# Mutating a minibinder against head decoration protein

The target is head decoration protein: MAQNIIAKDHQRLSNWLKEEQMGHRGLFYTRETLPVADIDVKTTGSVLDSTGKLVTKATIADATYILITDLHDYANAQMSHAVVLARGFAKIGSKAVIFGADVDDADKATVFEAFKAKNIFAVDQIEGAFENVTFA

The starting binder is: GHHSRGRRLDPALVQELVDRLMDEIPEEDFAPLGDPRAMLIAFVEEVLQAILAADPEGVSEPDLEEVPEPVKRLVREYLRENPDRLR

The two are predicted to dock like this:
Amino acid sequence: MAQNIIAKDHQRLSNWLKEEQMGHRGLFYTRETLPVADIDVKTTGSVLDSTGKLVTKATIADATYILITDLHDYANAQMSHAVVLARGFAKIGSKAVIFGADVDDADKATVFEAFKAKNIFAVDQIEGAFENVTFA
Amino acid sequence: GHHSRGRRLDPALVQELVDRLMDEIPEEDFAPLGDPRAMLIAFVEEVLQAILAADPEGVSEPDLEEVPEPVKRLVREYLRENPDRLR
């Protein structure tokens, strides 16, 4: 189908970062930086451990940051630092953030529960007041 | 201007823009935890990379939703006044 064209450019900051406390004059106190050399993934919304690596099943307990800077087009640009979400207040899309392929839903829920201590709150897309959703 | 090999960012340009941003933004606006200079470097690098990648025919303007407007404005104004700095 022709609509597959959209898949090339679907992950944007607003896809996963639903709300974030605005800092004064647009600066964000919710954010930190990491050296690009430490980060092993490129897609905004990737959940990172304390060393900047994509969280996998083995590192669920060390989930720390979420990558804000998208590094795809800048992989060869020798960027020195990338911006990451480190704390809230923020709301993130629970289905839009990215984990390692071996991470299951129970592990994701563990990360989201731990992120509450930093005021990062995972939200689902509204399932619709009609619930549709799962019970017909 | 001159095309550099591989269109690498000039580190001196990045530092100059970051210095200007540090001077123009009140110190209390940088009272976040962490390293505000490193954050401004990351923002400036992202804006400059987006400008270098821009192609009139392939313009998908990078949204740069994550970059504060004062940063985008300063970089754009500087380059308007100094068009050769990215060549």
């Amino acid at each position: 189908m022709a609509q597959n064209i959209i898949a090339k450019d679907h992950q944007r900051l607003s896809n996963w970062l639903k709300e974030e406390q605005m800092g004064h004059r647009g600066l964000f106190y919710t954010r930190e930086t990491l050296p690009v050399a430490d980060i092993d993934v490129k897609t905004t919304g990737s959940v990172l451990d304390s060393t900047g690596k994509l969280v996998t099943k083995a590192t669920i307990a060390d989930a720390t940051y979420i990558l804000i800077t998208d590094l795809h087009d800048y992989a060869n640009a020798q960027m020195s630092h990338a911006v990451v979400l480190a704390r809230g207040f923020a709301k993130i899309g629970s289905k839009a953030v990215i984990f390692g392929a071996d991470v299951d839903d129970a592990d994701k829920a563990t990360v989201f529960e731990a992120f509450k201590a930093k005021n990062i709150f995972a939200v689902d897309q509204i399932e619709g007041a009609f619930e549709n959703v799962t019970f017909a | 201007g001159h095309h550099s090999r591989g269109r690498r960012l000039d580190p001196a340009l990045v530092q100059e823009l970051v210095d200007r941003l540090m001077d123009e933004i009140p110190e209390e606006d940088f009272a976040p935890l962490g390293d505000p200079r490193a954050m401004l470097i990351a923002f400036v690098e992202e804006v400059l990379q987006a400008i270098l990648a821009a192609d009139p025919e392939g313009v998908s303007e990078p949204d740069l939703e994550e970059v504060p407007e004062p940063v985008k404005r300063l970089v754009r104004e500087y380059l308007r006044e100094n068009p050769d700095r990215l060549r």

All structures and outcomes here are computed rather than measured, so real binding may differ.

## The polar contacts

What happens when the starting binder receives Glu45→Leu/Glu66→Lys?

Prediction: Predicted affinity falls sharply, and the starting binder remains the working design. Binder Glu45, in helix 3, lies against target Met79 and hydrogen-bonds to both the side chain and backbone of target Ser80, bonds a leucine side chain cannot make. Binder Glu66 bonds through its backbone to target Arg31, whose charge might repel a lysine. The variant cannot be placed reliably on the target, and either mutation could be responsible.

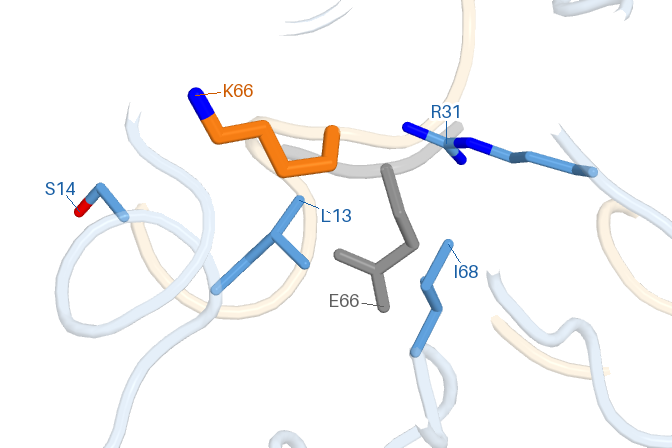
Glu66→Lys is overlaid on the earlier pose near target Leu13, Ser14, Arg31 and Ile68, with the old side chain gray, the new one orange and target residues blue. The close-ups each come from a single predicted structure, whose polar contacts are dashed; the discussion ignores those that don't recur across predictions.

How does Asp29→Leu/Pro32→Tyr/Glu65→Met compare with the working design?

Prediction: It is a poorer predicted binder and is set aside. Before mutation, binder Asp29 rests against target His24 and Arg25, and binder Pro32 against target Tyr29. Binder Glu65 forms a salt bridge with target Arg12 and hydrogen bonds with target Ser14. Methionine cannot reproduce that network, a plausible cost, but the new complex is too uncertain to show which change matters.

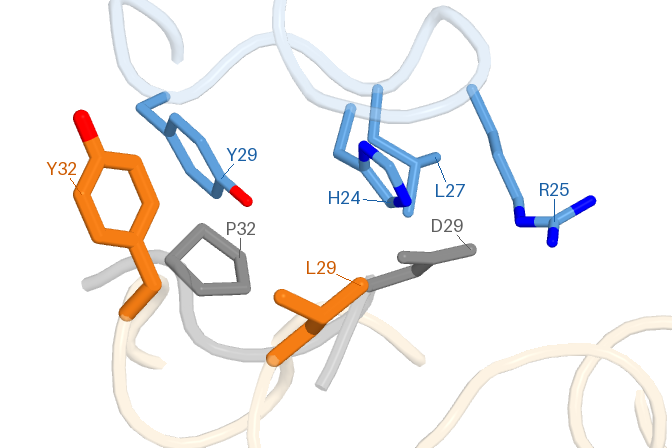
Asp29→Leu/Pro32→Tyr is overlaid on the earlier pose beside target His24, Arg25, Leu27 and Tyr29.

## The binder's loops and the surfaces near target Leu27 and Met79

What does Arg5→Ser/Pro26→Asp do in the binder's loops?

Prediction: Predicted binding is improved, and both mutations enter the working design. Neither position holds a steady target contact before or after, so direct contacts do not explain the gain. Elsewhere, binder Met39 and Leu40 settle against target Leu27, while binder Pro32 and Ala38 leave target Tyr29 and His81, respectively. The effect may come from a shift in how the binder sits.

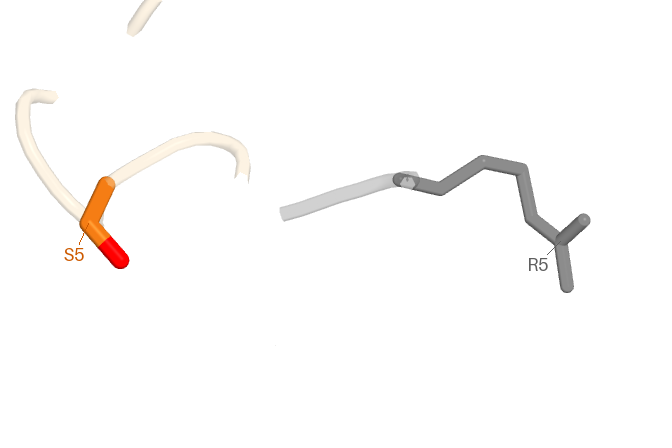
Arg5→Ser is shown with the old binder overlaid on the new pose and no target residue close enough to draw.

Where does Leu33→Val/Gln49→Ile stand?

Prediction: This variant is predicted to bind better and becomes the working design. Binder Gln49 lay against target Tyr74 and Met79 and hydrogen-bonded to the backbone of target Gln78. Isoleucine gives up that bond, keeps both neighbours and adds target Ala77, suggesting that this patch suits a nonpolar side chain. Binder Val33 loses leucine's contact with target Tyr29 and only grazes target Glu32 and Arg87. The two contributions cannot be separated.

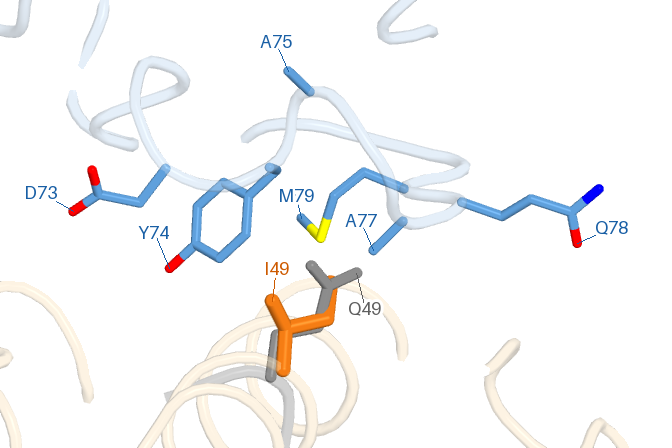
Gln49→Ile is shown among target Tyr74, Ala77, Gln78 and Met79.

What follows from Phe30→Lys in the binder's helix 2?

Prediction: Predicted affinity rises, and Lys30 is kept. Both side chains lie against target Leu27. Lysine's hydrocarbon stem may supply enough contact while its charged tip stays in water. The gain could also be indirect: binder Leu40 now reaches target Gly26, and binder Glu66 trades target Arg31 and Ile68 for contact with target Leu13 and a hydrogen bond to the backbone of target Asp70.

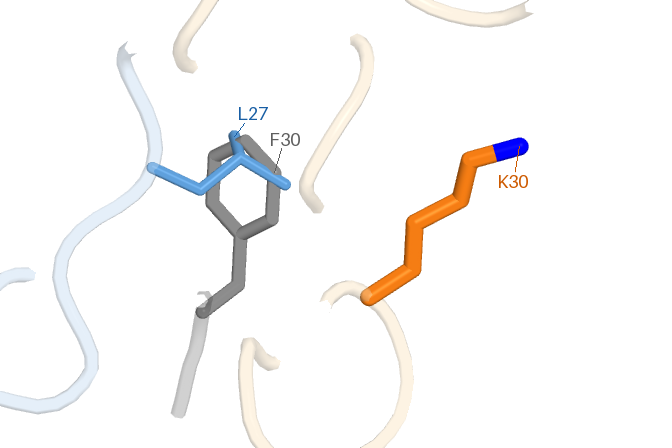
Phe30→Lys is shown beside target Leu27, with the old binder overlaid on the new pose.

How does the binder respond to Ile25→Gln/Leu40→Lys/Val71→Gln?

Prediction: The variant scores far below the working design and is dropped. Binder Ile25 and Leu40 both cover target Leu27, while binder Val71 brushes target Gly26. With all three made polar, no dependable binding arrangement emerges. The likely costs are lost hydrophobic cover and a charge in a sheltered spot, though the binder's own fold may suffer too.

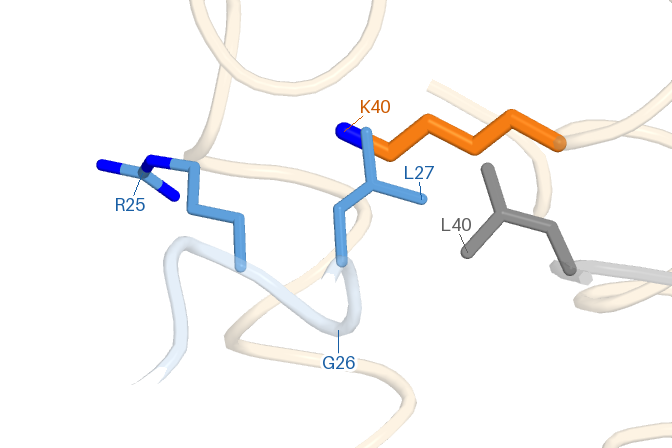
Leu40→Lys is overlaid on the earlier pose beside target Arg25, Gly26 and Leu27.

## Around target Arg31, Asp70 and Val83

What is the effect of Phe43→His/Glu66→Ser?

Prediction: Predicted binding is reduced, so neither mutation is kept. Binder Phe43 sits against target Val83, whereas the smaller, more polar histidine only skims it. Binder Ser66 removes a negative charge close to target Asp70 and regains the backbone hydrogen bond to target Arg31. That exchange looks chemically reasonable, making the loss of phenylalanine the likelier cause, although it is not tested alone.

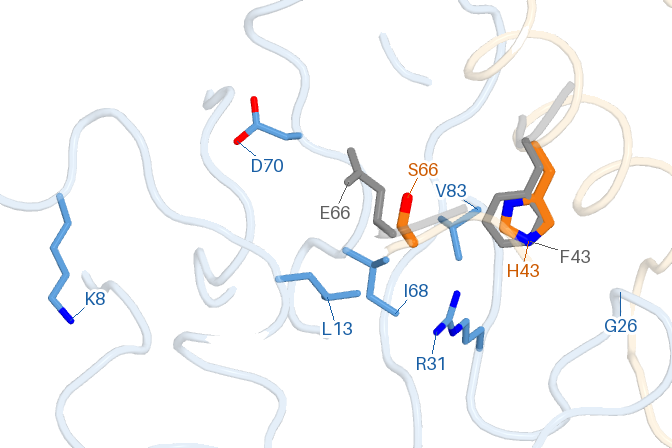
Phe43→His/Glu66→Ser is shown with target Leu13, Gly26, Arg31, Asp70 and Val83.

How does Arg8→Pro/Asp55→Gly/Glu66→Ala fare?

Prediction: It is a better predicted binder, and all three mutations carry forward. Like serine, binder Ala66 removes the charge near target Asp70 and bonds through its backbone to target Arg31. Here binder Phe43 is still present and gains target Phe28, although binder Asp63 loses its salt bridge to target Arg12. Binder position 8 only brushes target Gln78 before and after, and position 55 has no lasting contact. Relief of repulsion is plausible, but proline and glycine could also help by altering loop shape.

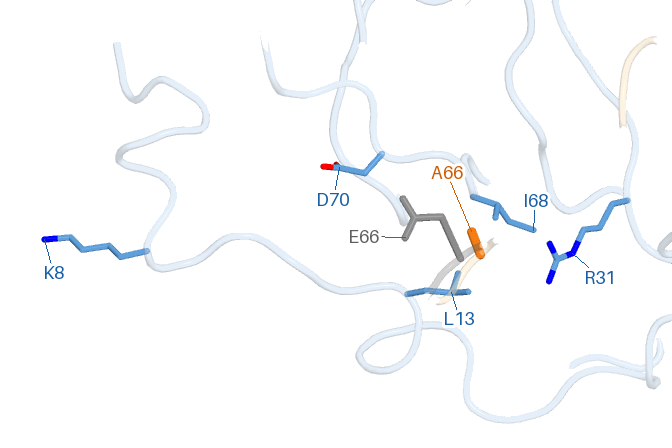
Glu66→Ala is shown with target Lys8, Leu13, Arg31, Ile68 and Asp70.

## Helix 3 and the interface rim

What does Glu24→Tyr/Ala53→Phe bring?

Prediction: Predicted affinity falls, and the working design stands. Binder Glu24 makes a backbone hydrogen bond to target Arg25, whereas tyrosine simply leans on that residue and lacks a complementary charge. Binder position 53 finds no steady partner with either side chain. Binder Asp29 and Val33 also lose contacts with target Tyr29, and binder Met39 with target Thr33, so the added bulk may disturb the wider fit.

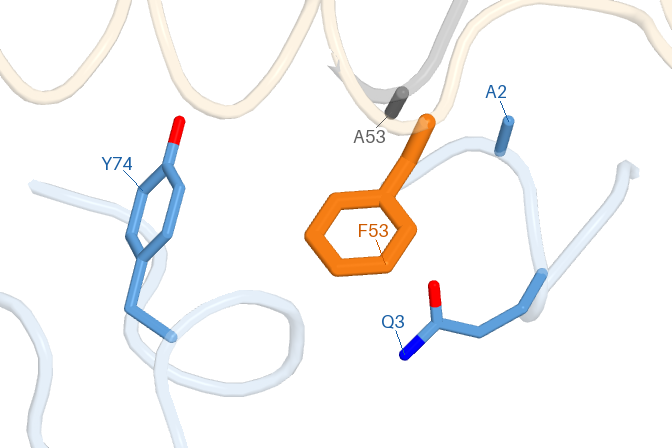
Ala53→Phe is shown with target Ala2, Gln3 and Tyr74.

What happens with Ala38→Arg/Ile41→Asn, both in helix 3?

Prediction: The variant is predicted to bind worse and is not retained. Binder Arg38 keeps alanine's contacts with target Thr33 and His81 and adds a hydrogen bond to the histidine. However, binder Met39 loses target Thr33, and binder Ala42 loses target His81. Position 41 touches the target only lightly either way, but asparagine is generally less suited to a helix. A new hydrogen bond may not repay disrupted packing around it.

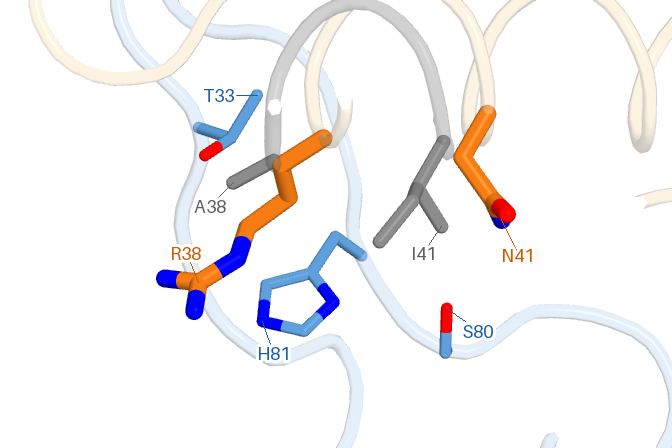
Ala38→Arg/Ile41→Asn is shown with target Thr33, Ser80 and His81.

How does Gly6→Tyr/Lys30→Tyr compare?

Prediction: Predicted binding is greatly reduced, and the pair is discarded. Binder Gly6 has no stable partner, while Tyr6 meets target Asn76 and Gln78 and hydrogen-bonds to the latter. Binder Tyr30 keeps only a trace of lysine's contact with target Leu27. Phenylalanine also scored below lysine, so position 30 may disfavor aromatic rings, but losing glycine's flexibility could contribute as well.

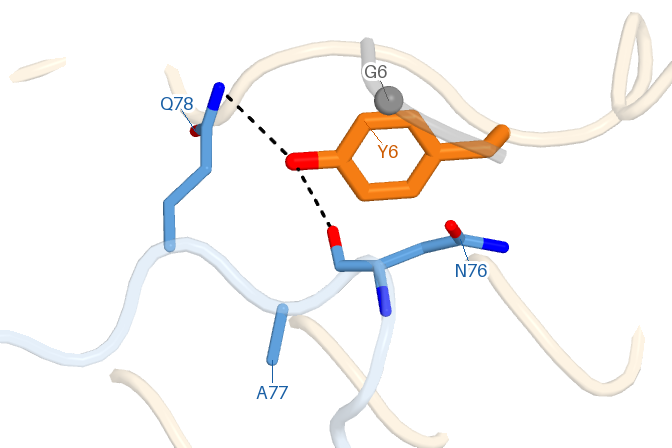
Gly6→Tyr is shown near target Asn76, Ala77 and Gln78, with the old binder overlaid on the new pose.

What results from Ala66→Leu/Val71→Ser?

Prediction: This is a much poorer predicted binder, so Ala66 and Val71 stay. Binder Leu66 reaches target Leu13 and Ile68 but loses the backbone hydrogen bond to target Arg31. Binder Ser71 gives up valine's faint contact with target Gly26. Leucine may displace its loop, or serine may destabilize helix 4; the pair does not distinguish these explanations.

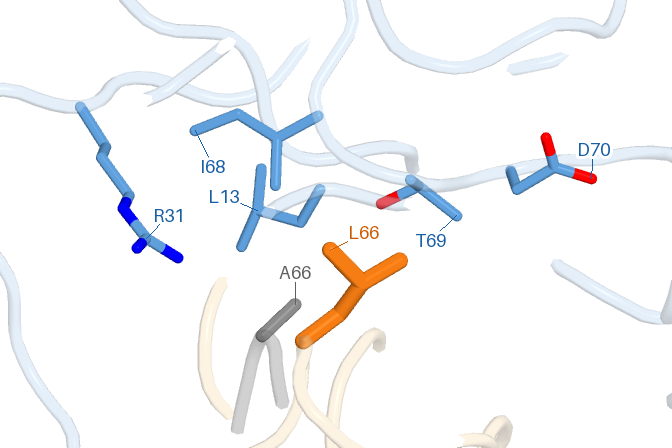
Ala66→Leu is shown with target Leu13, Arg31, Ile68, Thr69 and Asp70.

What does Ser5→Val do on its own?

Prediction: Predicted binding is essentially unchanged, and Ser5 stays in the working design. Neither side chain engages the target steadily, which fits a binder loop position that accepts either small residue.

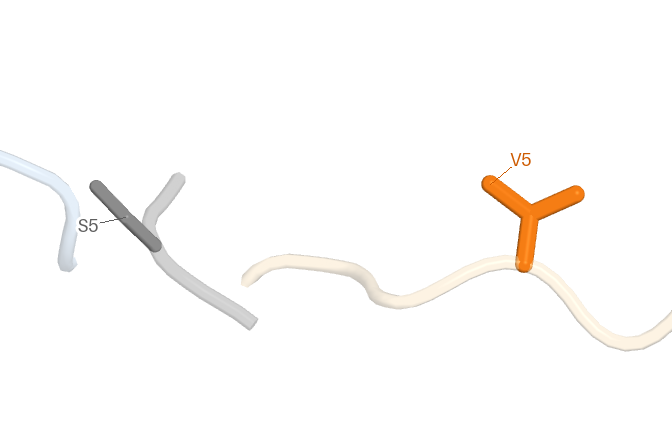
Ser5→Val is shown with the old binder overlaid on the new pose and no target residue within drawing range.

And Leu9→Glu, a little further along the binder?

Prediction: The variant scores below the working design, which keeps Leu9. Leucine's backbone hydrogen-bonds to target Gln78, while glutamate touches that residue without the bond. Binder Ile49 also gains contact with target Gln78, apparently without compensating. The side chain at position 9 may matter through how it positions the backbone.

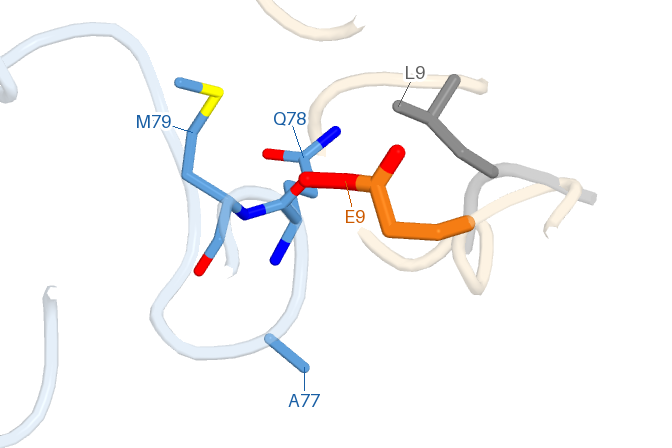
Leu9→Glu is shown beside target Ala77, Gln78 and Met79.

## The hydrophobic centre

How does Leu40→Val/Ala53→Val affect the design?

Prediction: Predicted affinity falls steeply, and neither mutation is adopted. Binder Leu40 rests on target Leu27, which the shorter valine hardly reaches, and position 53 again has no steady contact. Binder Asp29, Ala38 and Met39 lose contacts with target Tyr29, His81 and Thr33, respectively. Shorter reach is one likely cause, and two valines, branched close to the backbone, may also strain helix 3.

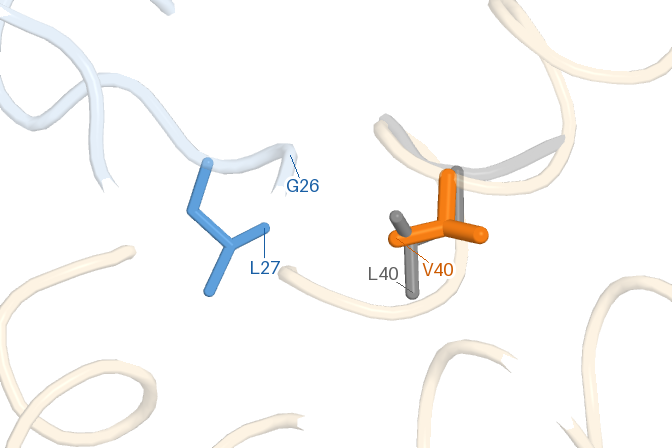
Leu40→Val is shown beside target Gly26 and Leu27.

What is expected from Met39→Asp?

Prediction: The variant is predicted to bind far worse, so Met39 is retained. This binder methionine spans target Leu27, Phe28, Arg31 and Thr33. With aspartate, the binder has no trustworthy placement. A short, charged side chain probably cannot fill the space or repay the cost of shedding water, even with target Arg31 nearby.

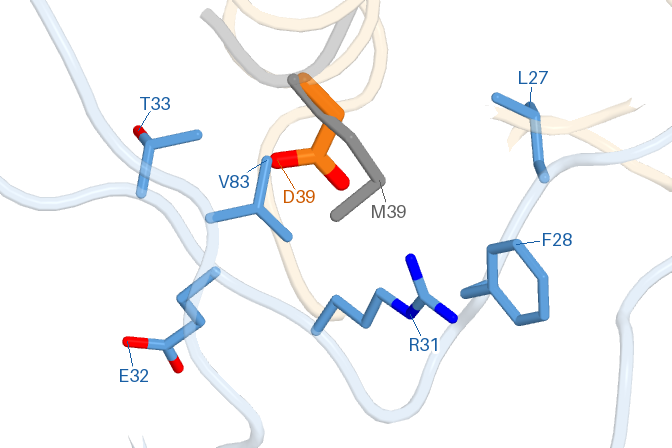
Met39→Asp is shown with target Leu27, Phe28, Arg31 and Thr33.

Where does Ser5→Arg/Met39→Phe land?

Prediction: It scores far below the working design and is not kept. Binder position 5 still lacks a steady partner. Binder Phe39 keeps target Arg31 and Thr33 but exchanges target Leu27 and Phe28 for Glu32 and Val83, and binder Leu40 also loses target Leu27. A rigid ring seems unable to follow methionine's flexible path, although the return of Arg5 may share the blame.

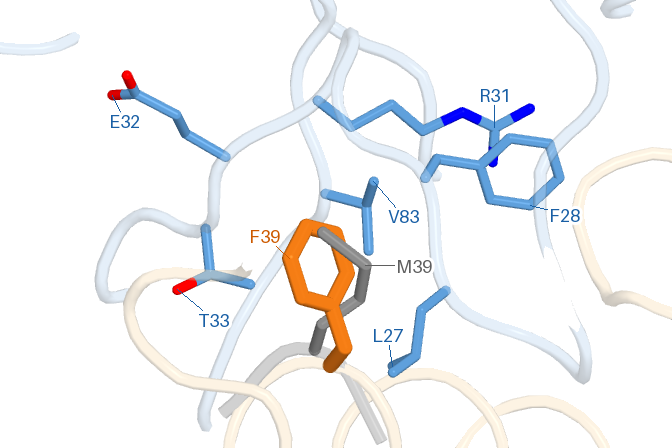
Met39→Phe is shown with target Leu27, Phe28, Arg31, Glu32, Thr33 and Val83.

## The whole interface

The best design carries Arg5→Ser/Arg8→Pro/Pro26→Asp/Phe30→Lys/Leu33→Val/Gln49→Ile/Asp55→Gly/Glu66→Ala and is predicted to bind far better than the start, in a confidently modelled complex.

Its sequence is: GHHSSGRPLDPALVQELVDRLMDEIDEEDKAPVGDPRAMLIAFVEEVLIAILAAGPEGVSEPDLEAVPEPVKRLVREYLRENPDRLR

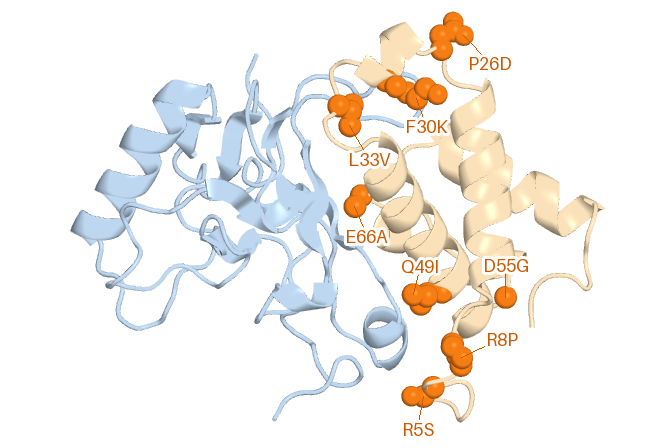
The whole complex shows the target in pale blue and the binder in pale orange, with side chains that differ from the start as orange spheres.

The predictions favor a nonpolar face on the binder's helix 3: flexible Met39 across target Leu27, Phe28, Arg31 and Thr33, Leu40 on target Leu27, Phe43 on target Phe28 and Val83, and Ile49 on target Met79. Small binder residues Ala38 and Ala42 fit against target His81, while binder Ile25, Lys30 and Val33 add cover around target Leu27.

Around this face, the favored design keeps acidic side chains where they have partners: binder Asp29 with target His24 and Arg25, binder Glu45 with target Ser80, and binder Glu65 with target Arg12 and Ser14. Binder Leu9, Glu24 and the small, neutral Ala66 supply backbone hydrogen bonds to target Gln78, Arg25 and Arg31, respectively.

The predictions disfavor charged or shortened side chains at binder positions 39 and 40, aromatic rings at 30 and 39, bulk at 38 and 66, and probably negative charge beside target Asp70. Single mutations directly support Leu9, Lys30 and Met39; the other preferences are inferred from combined mutations and modelled contacts.